Designing an antibody against a Breoghania monooxygenase family protein

The surface covered by this antibody combined a hydrophobic pocket, set between helices and strands, with a rim of loops and charged side chains. It belonged to an antibiotic biosynthesis monooxygenase family protein from Breoghania sp. All structures and binding outcomes here were computed, and none was observed in an experiment.

Target sequence: MSNLFSIVEITIKPQQRGAYLDPLRELLRKGATSGAFLSQKIHINPRKPSTVVVTLRWTSEEAMRAFQNSDLIHDFLNETAGCLAGPSIYKTFTIESEQTLL

Starting antibody Fv: VH: QVQLVQSGAEVKKPGASVKVSCKASGYNFLREFIHWVRQAPGQGLEWIGEFYVGSGFTNYNEKFKSKATMTVDTSTNTAYMELSSLRSEDTAVYYCASREIGIFYFTDDYWGQGTLVTVSS VL: DIQMTQSPSSLSASVGDRVTITCSASSSIEAVYWYQQKPGKAPKLLIYDASTLQSGVPSRFSGSGSGTDYTFTISSLQPEDIATYYCQQRYDDPSTFGQGTKVEIK

The two are predicted to dock like this:
Amino acid sequence: MSNLFSIVEITIKPQQRGAYLDPLRELLRKGATSGAFLSQKIHINPRKPSTVVVTLRWTSEEAMRAFQNSDLIHDFLNETAGCLAGPSIYKTFTIESEQTLL
Amino acid sequence: QVQLVQSGAEVKKPGASVKVSCKASGYNFLREFIHWVRQAPGQGLEWIGEFYVGSGFTNYNEKFKSKATMTVDTSTNTAYMELSSLRSEDTAVYYCASREIGIFYFTDDYWGQGTLVTVSS
Amino acid sequence: DIQMTQSPSSLSASVGDRVTITCSASSSIEAVYWYQQKPGKAPKLLIYDASTLQSGVPSRFSGSGSGTDYTFTISSLQPEDIATYYCQQRYDDPSTFGQGTKVEIK
Repeated sequence: MSNLFSIVEITIKPQQRGAYLDPLRELLRKGATSGAFLSQKIHINPRKPSTVVVTLRWTSEEAMRAFQNSDLIHDFLNETAGCLAGPSIYKTFTIESEQTLL
Repeated sequence: QVQLVQSGAEVKKPGASVKVSCKASGYNFLREFIHWVRQAPGQGLEWIGEFYVGSGFTNYNEKFKSKATMTVDTSTNTAYMELSSLRSEDTAVYYCASREIGIFYFTDDYWGQGTLVTVSS
Repeated sequence: DIQMTQSPSSLSASVGDRVTITCSASSSIEAVYWYQQKPGKAPKLLIYDASTLQSGVPSRFSGSGSGTDYTFTISSLQPEDIATYYCQQRYDDPSTFGQGTKVEIK
């Protein structure tokens, strides 16, 4: 079980958010089906329409590397390049503690 | 490290065309997002357009849509911008700049050295 | 098109001075990019997303702002900081630059 957690902040052209989110959902669905993630979430901020955040808990370091280097990523970038307004910010952490509250 | 090397200075007459090249080295050209920017003498920077190599996506500043044509040659890792129907106000330094795109790593902008295009009768 | 207006157009300051440049957008935008251009050279990106320093950029450079008003600051001007500085917005097509601010040493 991996404690690897990543945050990706993606900067898009605000008018292209819908065109970006559809392929992004499909990319993450395919990654989940291939066993890349223990969890994945897409976050938006209504006050910052250019910002999309993805949070990922990886199955393993090997799974993370395999997904990041996959043809899925290449195809996704080719489909969505026109939506981008700037660089992505990418940070990876080890989860120190976690508690699920009901 | 990415390097962008542009073609040399050009002198053209009004009505002619010019094709500026921008050769990339060092990284995966298929993931490069190429921008073209011009700077007239003593003036500021003006964005011409962008080209994503991997898909052929283009986005032109409307001001330049009938003036500029961006292309790439993936066999030589070279981006091109052709300027048509040159006029004296097209005299400028033309820059290419690139950013490798991705969602799982940070990337930097890399700039070519610039190509001076002079249009005079 | 979103017009970007920089102030001042030029300035002259002493080594060690705090230098401030502003960039105003004609309508609200998400952030700006700040570039340094030395004579005869291509622009160099210093700051993206209004406030984030590019790798390798000295900490004396900083940026702030939101909406229509953005600020670029050099906390202690150095001789190698002589250049023209540009802001850019990339969020609304076409991307546009400010007219530039020339910084000189007294």

H: and L: mark the antibody's heavy and light chains, each numbered sequentially, and target residues have no prefix. At the start, H:F104 in CDR-H3 sat in the pocket among V8, L56, W58, F67, Q68, I73 and Y90. CDR-H2 covered the helix around N78, while H:E50 and L:D93 formed salt bridges with K13. Each round began from the best design so far, called the parent.

Round 1 made H:R99W and H:Y105K in CDR-H3, and predicted binding was greatly reduced. The arginine had rested against P87, while the tyrosine had only grazed S88 and Y90. The variant could not be placed reliably, so crowding by the tryptophan was only a possible explanation.

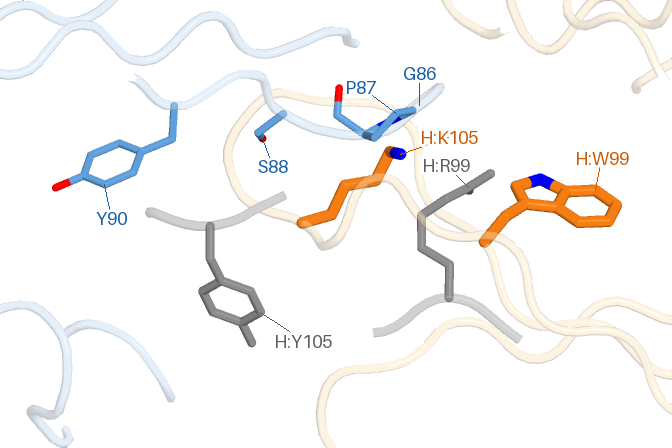
H:R99W and H:Y105K overlaid on the parent's pose near P87, S88 and Y90, with old side chains gray, new ones orange and target residues blue. Each close-up shows one of several predicted models, with close polar atoms joined by dashes; the discussion ignores those that don't recur across predictions.

Round 2 combined H:F57Y in CDR-H2 with H:I103F, H:Y105K and H:T107S in CDR-H3. Predicted binding improved, and all four were carried forward. Where isoleucine had reached only F76, H:F103 also met V8, I10 and L24. The other changed positions kept their contacts, although H:Y52 lost L77. Fuller occupation of the pocket was the likeliest reason, but no change was tested alone.

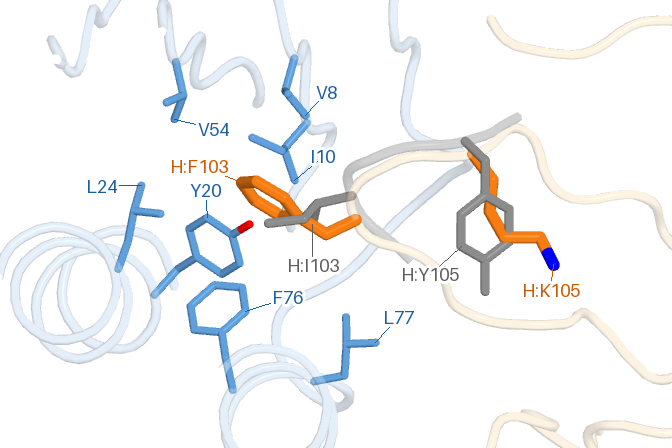
H:I103F and H:Y105K, shown with V8, I10, L24 and F76.

In round 3, H:R99D and H:F103Y reduced predicted binding. The aspartate lay against P87, which arginine had only brushed in this parent. The tyrosine kept I10 and F76 but exchanged V8 and L24 for Y90, perhaps because its hydroxyl suited the oily pocket poorly. H:R31 gained a hydrogen bond, but those to N78 and A85 disappeared, and H:F104 lost W58.

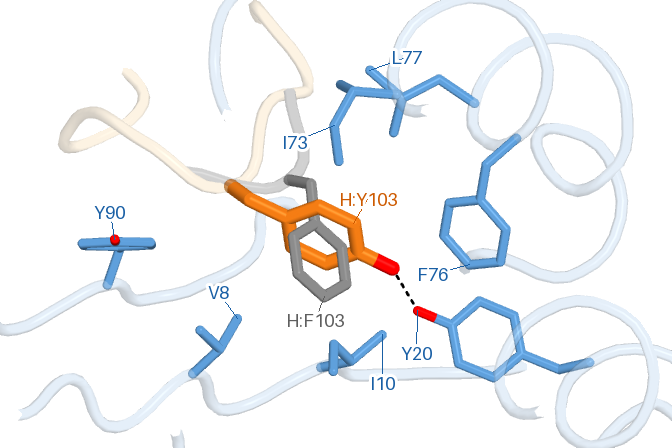
H:F103Y among V8, I10, F76 and Y90.

Round 4 brought L:E30D in CDR-L1 and L:T52R in CDR-L2, giving improved predicted binding and a new parent. The shorter aspartate kept its contacts with K48, P49 and S50 and added a hydrogen bond to the S50 backbone. Threonine had made no steady contact, whereas arginine reached I89 and formed a salt bridge with E9. That plausibly eased the repulsion between E9 and L:D49, which now also paired with K48.

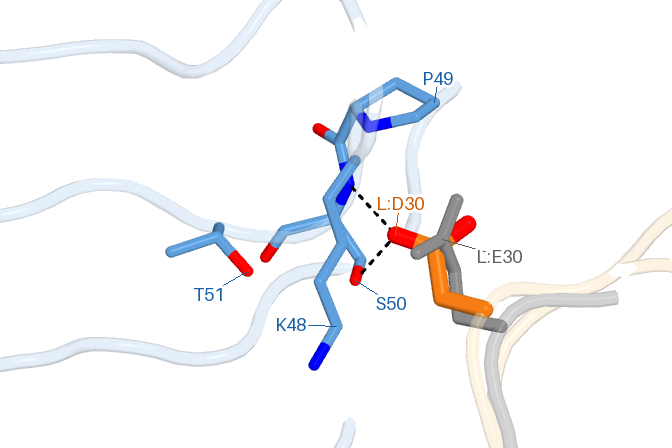
L:E30D beside K48, P49 and S50.

With H:F103V and H:F104Y in round 5, predicted binding was sharply reduced. The two phenylalanines had supplied most of the pocket packing, and without them no dependable binding geometry emerged. Valine may have left a cavity, while tyrosine may have forced a polar group into a snug, nonpolar space.

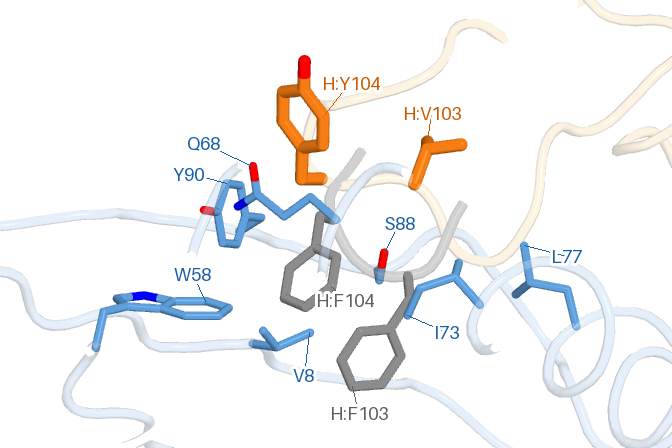
H:F103V and H:F104Y overlaid on the parent's pose, with V8, W58, I73 and Y90.

Round 6 tried H:E50W and H:G54S in CDR-H2, and the reduction in predicted binding was large. The glutamate had paired with K13, and the glycine had lightly touched N78. The new complex was too uncertain to interpret, but tryptophan could not have preserved that salt bridge and would have needed more room.

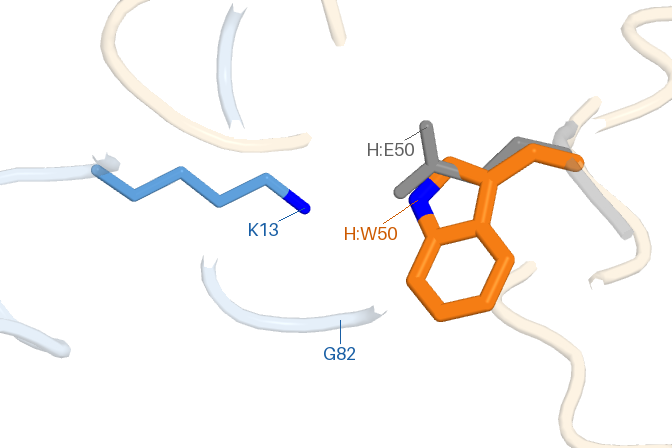
H:E50W overlaid on the parent's pose near K13 and G82.

Round 7 paired H:Y52M in CDR-H2 with L:Y91S in CDR-L3, which greatly reduced predicted binding. H:Y52 had hydrogen-bonded to N78 and lain against A81, while L:Y91 had covered S50 and A85. The antibody shifted, leaving methionine against L84, G86 and P87, serine without a steady partner, and H:E50 parted from K13. One or both rings had probably helped fix its orientation.

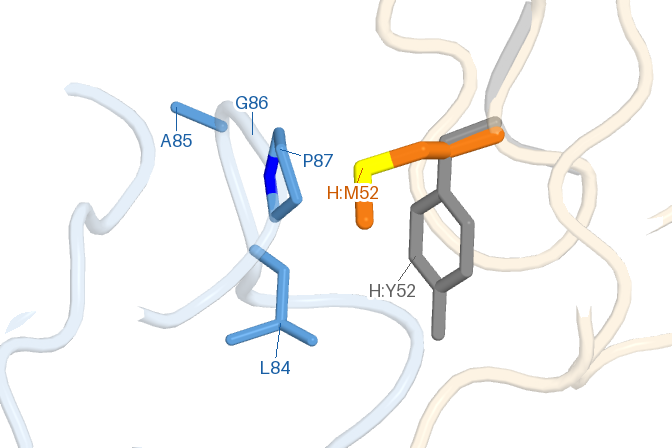
H:Y52M near L84, G86 and P87, with the parent overlaid on the variant's pose.

The changes in round 8 were H:Y57L and, in the framework, L:Y48D. Predicted binding was much reduced. H:Y57 had lain over G82, and L:Y48 had skimmed P87 and I89. With no trustworthy placement, the cause stayed open: leucine may have covered the flat glycine surface poorly, or aspartate may have added unwelcome charge beside nonpolar residues.

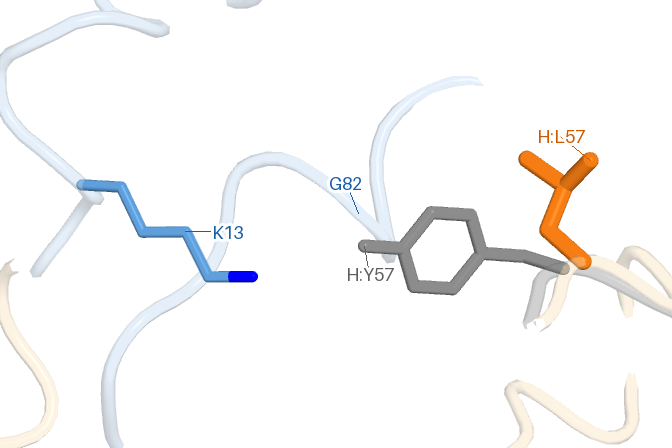
H:Y57L overlaid on the parent's pose, with G82 and K13.

Round 9 introduced H:R99H and H:F106R in CDR-H3 and reduced predicted binding. Histidine gave up the arginine's faint contacts with A85 and G86. H:F106 had packed against P87, but its replacement merely grazed S88. Aromatic rings stack well on proline, and losing that pairing may have outweighed a new contact between L:Y48 and I89.

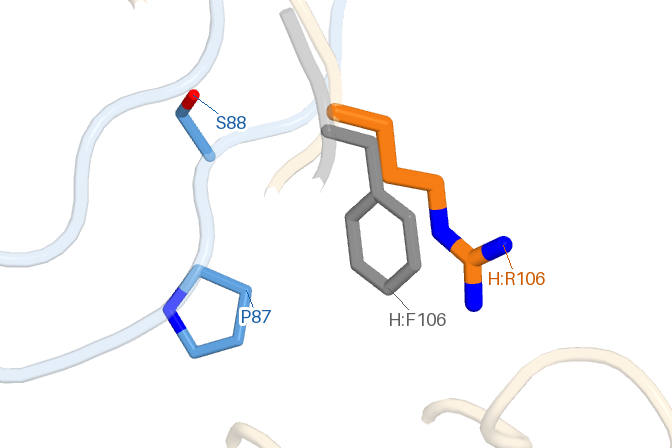
H:F106R beside P87 and S88.

After H:Y52S and H:Y57D in round 10, predicted binding was severely reduced. These tyrosines had covered N78, A81 and G82, and the variant found no convincing fit. Two short polar side chains presumably could not replace the broad surfaces that had lain along the helix.

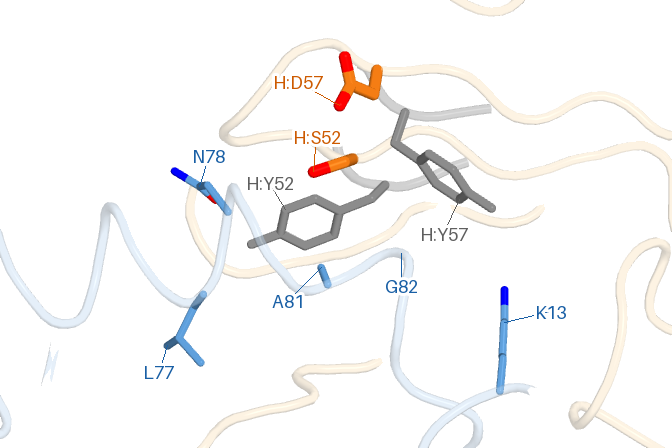
H:Y52S and H:Y57D, shown with N78, A81 and G82.

Round 11 combined the reversion L:R52T with L:R90D in CDR-L3, and predicted binding was greatly reduced. L:R52 had engaged E9 and I89, and L:R90 had touched A85. No reliable new contacts could be assigned. Because earlier designs had docked with L:T52, suspicion fell on the aspartate or on the combined loss of positive charge.

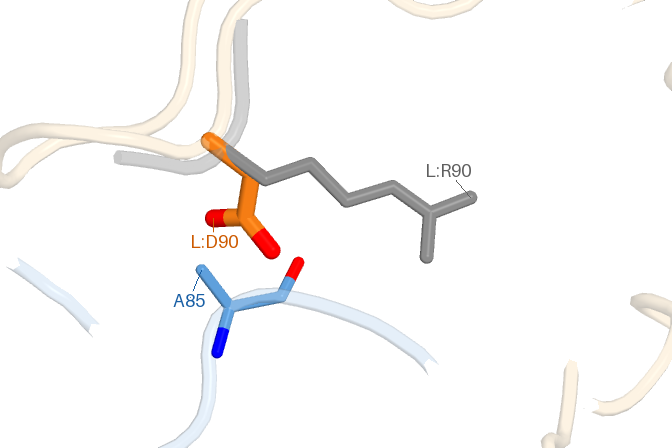
L:R90D overlaid on the parent's pose near A85.

In round 12 came H:R31L, H:Y52D, H:K105R and H:F106Y, with a large reduction in predicted binding. Spread over all three heavy-chain CDRs, the old residues had contacted L77, N78, A81, P87 and the S88 backbone. The variant's position was unresolved. Losing H:Y52 fitted the pattern of rounds 7 and 10, though any of the four changes could have contributed.

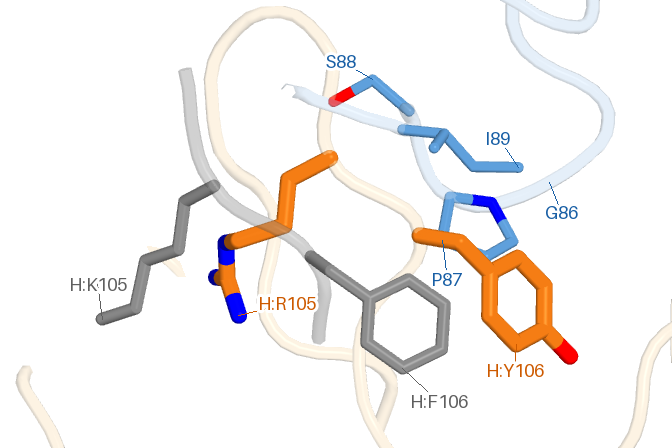
H:K105R and H:F106Y overlaid on the parent's pose, with P87, S88 and I89.

Round 13 made H:F103L and, in CDR-L3, L:D92Y. Predicted binding improved, and this became the parent. Leucine kept V8, I10 and F76 but gave up L24, V54 and I73, while H:K105 lost its backbone hydrogen bond to S88. The tyrosine replaced a hydrogen bond to Q15 with packing against P14 and Q15. That added coverage may have paid for the losses, or leucine may have fitted more comfortably; the contacts did not settle which.

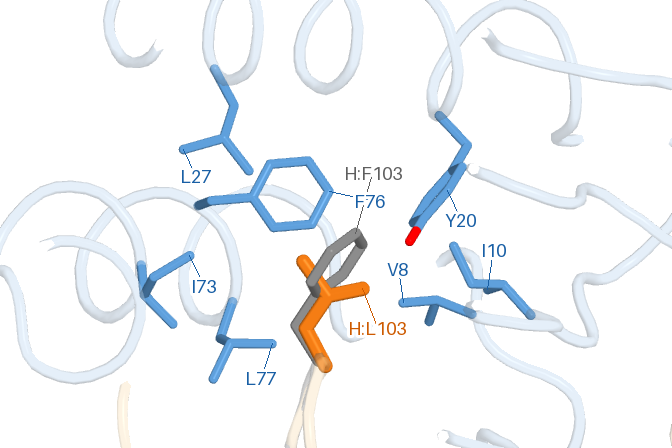
H:F103L among V8, I10, I73 and F76.

Round 14 tested H:Y52F with the reversion H:L103F, and predicted binding was sharply reduced. H:F52 still lay against N78 and A81 but lacked the hydroxyl that had bonded to N78. H:F103 regained L24 and V54, yet the light chain lost its K48 salt bridge, its bond to the S50 backbone and a contact with A85. Since H:F103 had served in earlier parents, the missing hydroxyl was the stronger suspect.

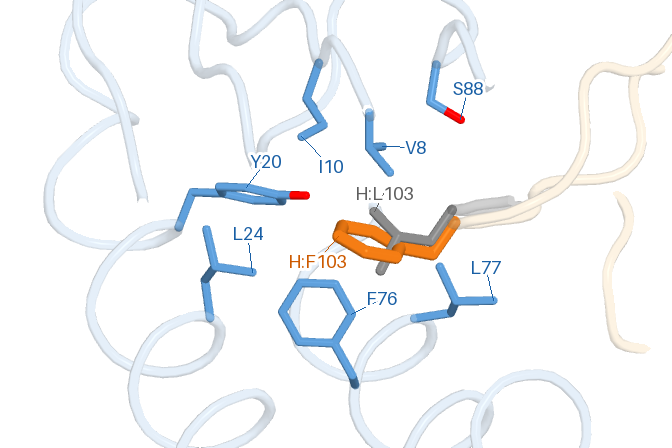
H:L103F, shown with V8, I10, L24 and F76.

In round 15, H:F106Y and H:D109E in CDR-H3 improved predicted binding and were kept. Tyrosine rested on P87 as phenylalanine had, and neither acidic residue made steady contact with the target. H:G54 gained a backbone hydrogen bond to N78, while H:R99 lost G86 and L:Y91 lost P14. These small exchanges did not clearly explain the gain.

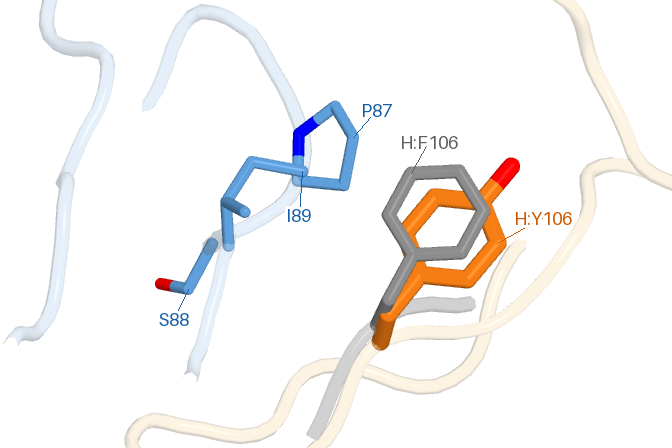
H:F106Y beside P87, S88 and I89.

The round 15 design was the best overall, with a confidently modelled interface and greatly improved predicted binding over the start. It carried H:F57Y, H:I103L, H:Y105K, H:F106Y, H:T107S, H:D109E, L:E30D, L:T52R and L:D92Y.

Final design: VH: QVQLVQSGAEVKKPGASVKVSCKASGYNFLREFIHWVRQAPGQGLEWIGEFYVGSGYTNYNEKFKSKATMTVDTSTNTAYMELSSLRSEDTAVYYCASREIGLFKYSDEYWGQGTLVTVSS VL: DIQMTQSPSSLSASVGDRVTITCSASSSIDAVYWYQQKPGKAPKLLIYDASRLQSGVPSRFSGSGSGTDYTFTISSLQPEDIATYYCQQRYYDPSTFGQGTKVEIK

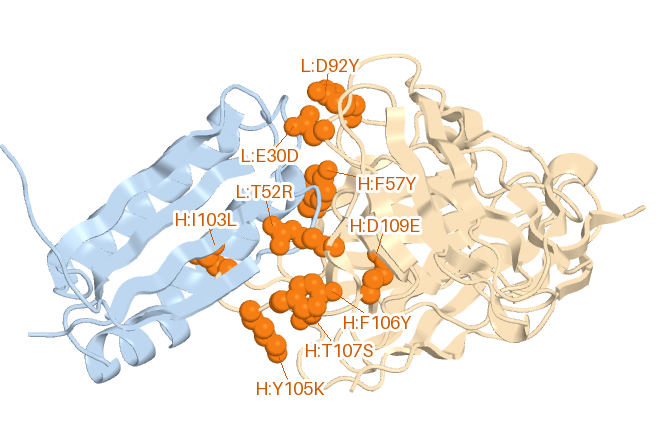
The final complex, with the target pale blue, the antibody pale orange and side chains differing from the start as orange spheres.

Against this target, the predictions favored a hydrophobic anchor, with H:F104 in the pocket and leucine or phenylalanine at H:103. Around it they favored aromatic rings: H:Y52 and H:Y57 along the helix, phenylalanine or tyrosine at H:106 over P87, and L:Y91 and L:Y92 at the rim. Every variant that replaced H:Y52 fared far worse, although its hydrogen bond was not evident in the final model. At the edges they favored matched polar partners, with H:E50 and L:D93 at K13, L:R52 at E9, L:D49 at K48 and L:D30 at S50.

Because changes always came in groups, each single-position preference remained an inference. Taken together, the predictions argued against putting hydroxyls in the pocket, trading interface rings for small or charged side chains, and removing the partners of K13 and E9.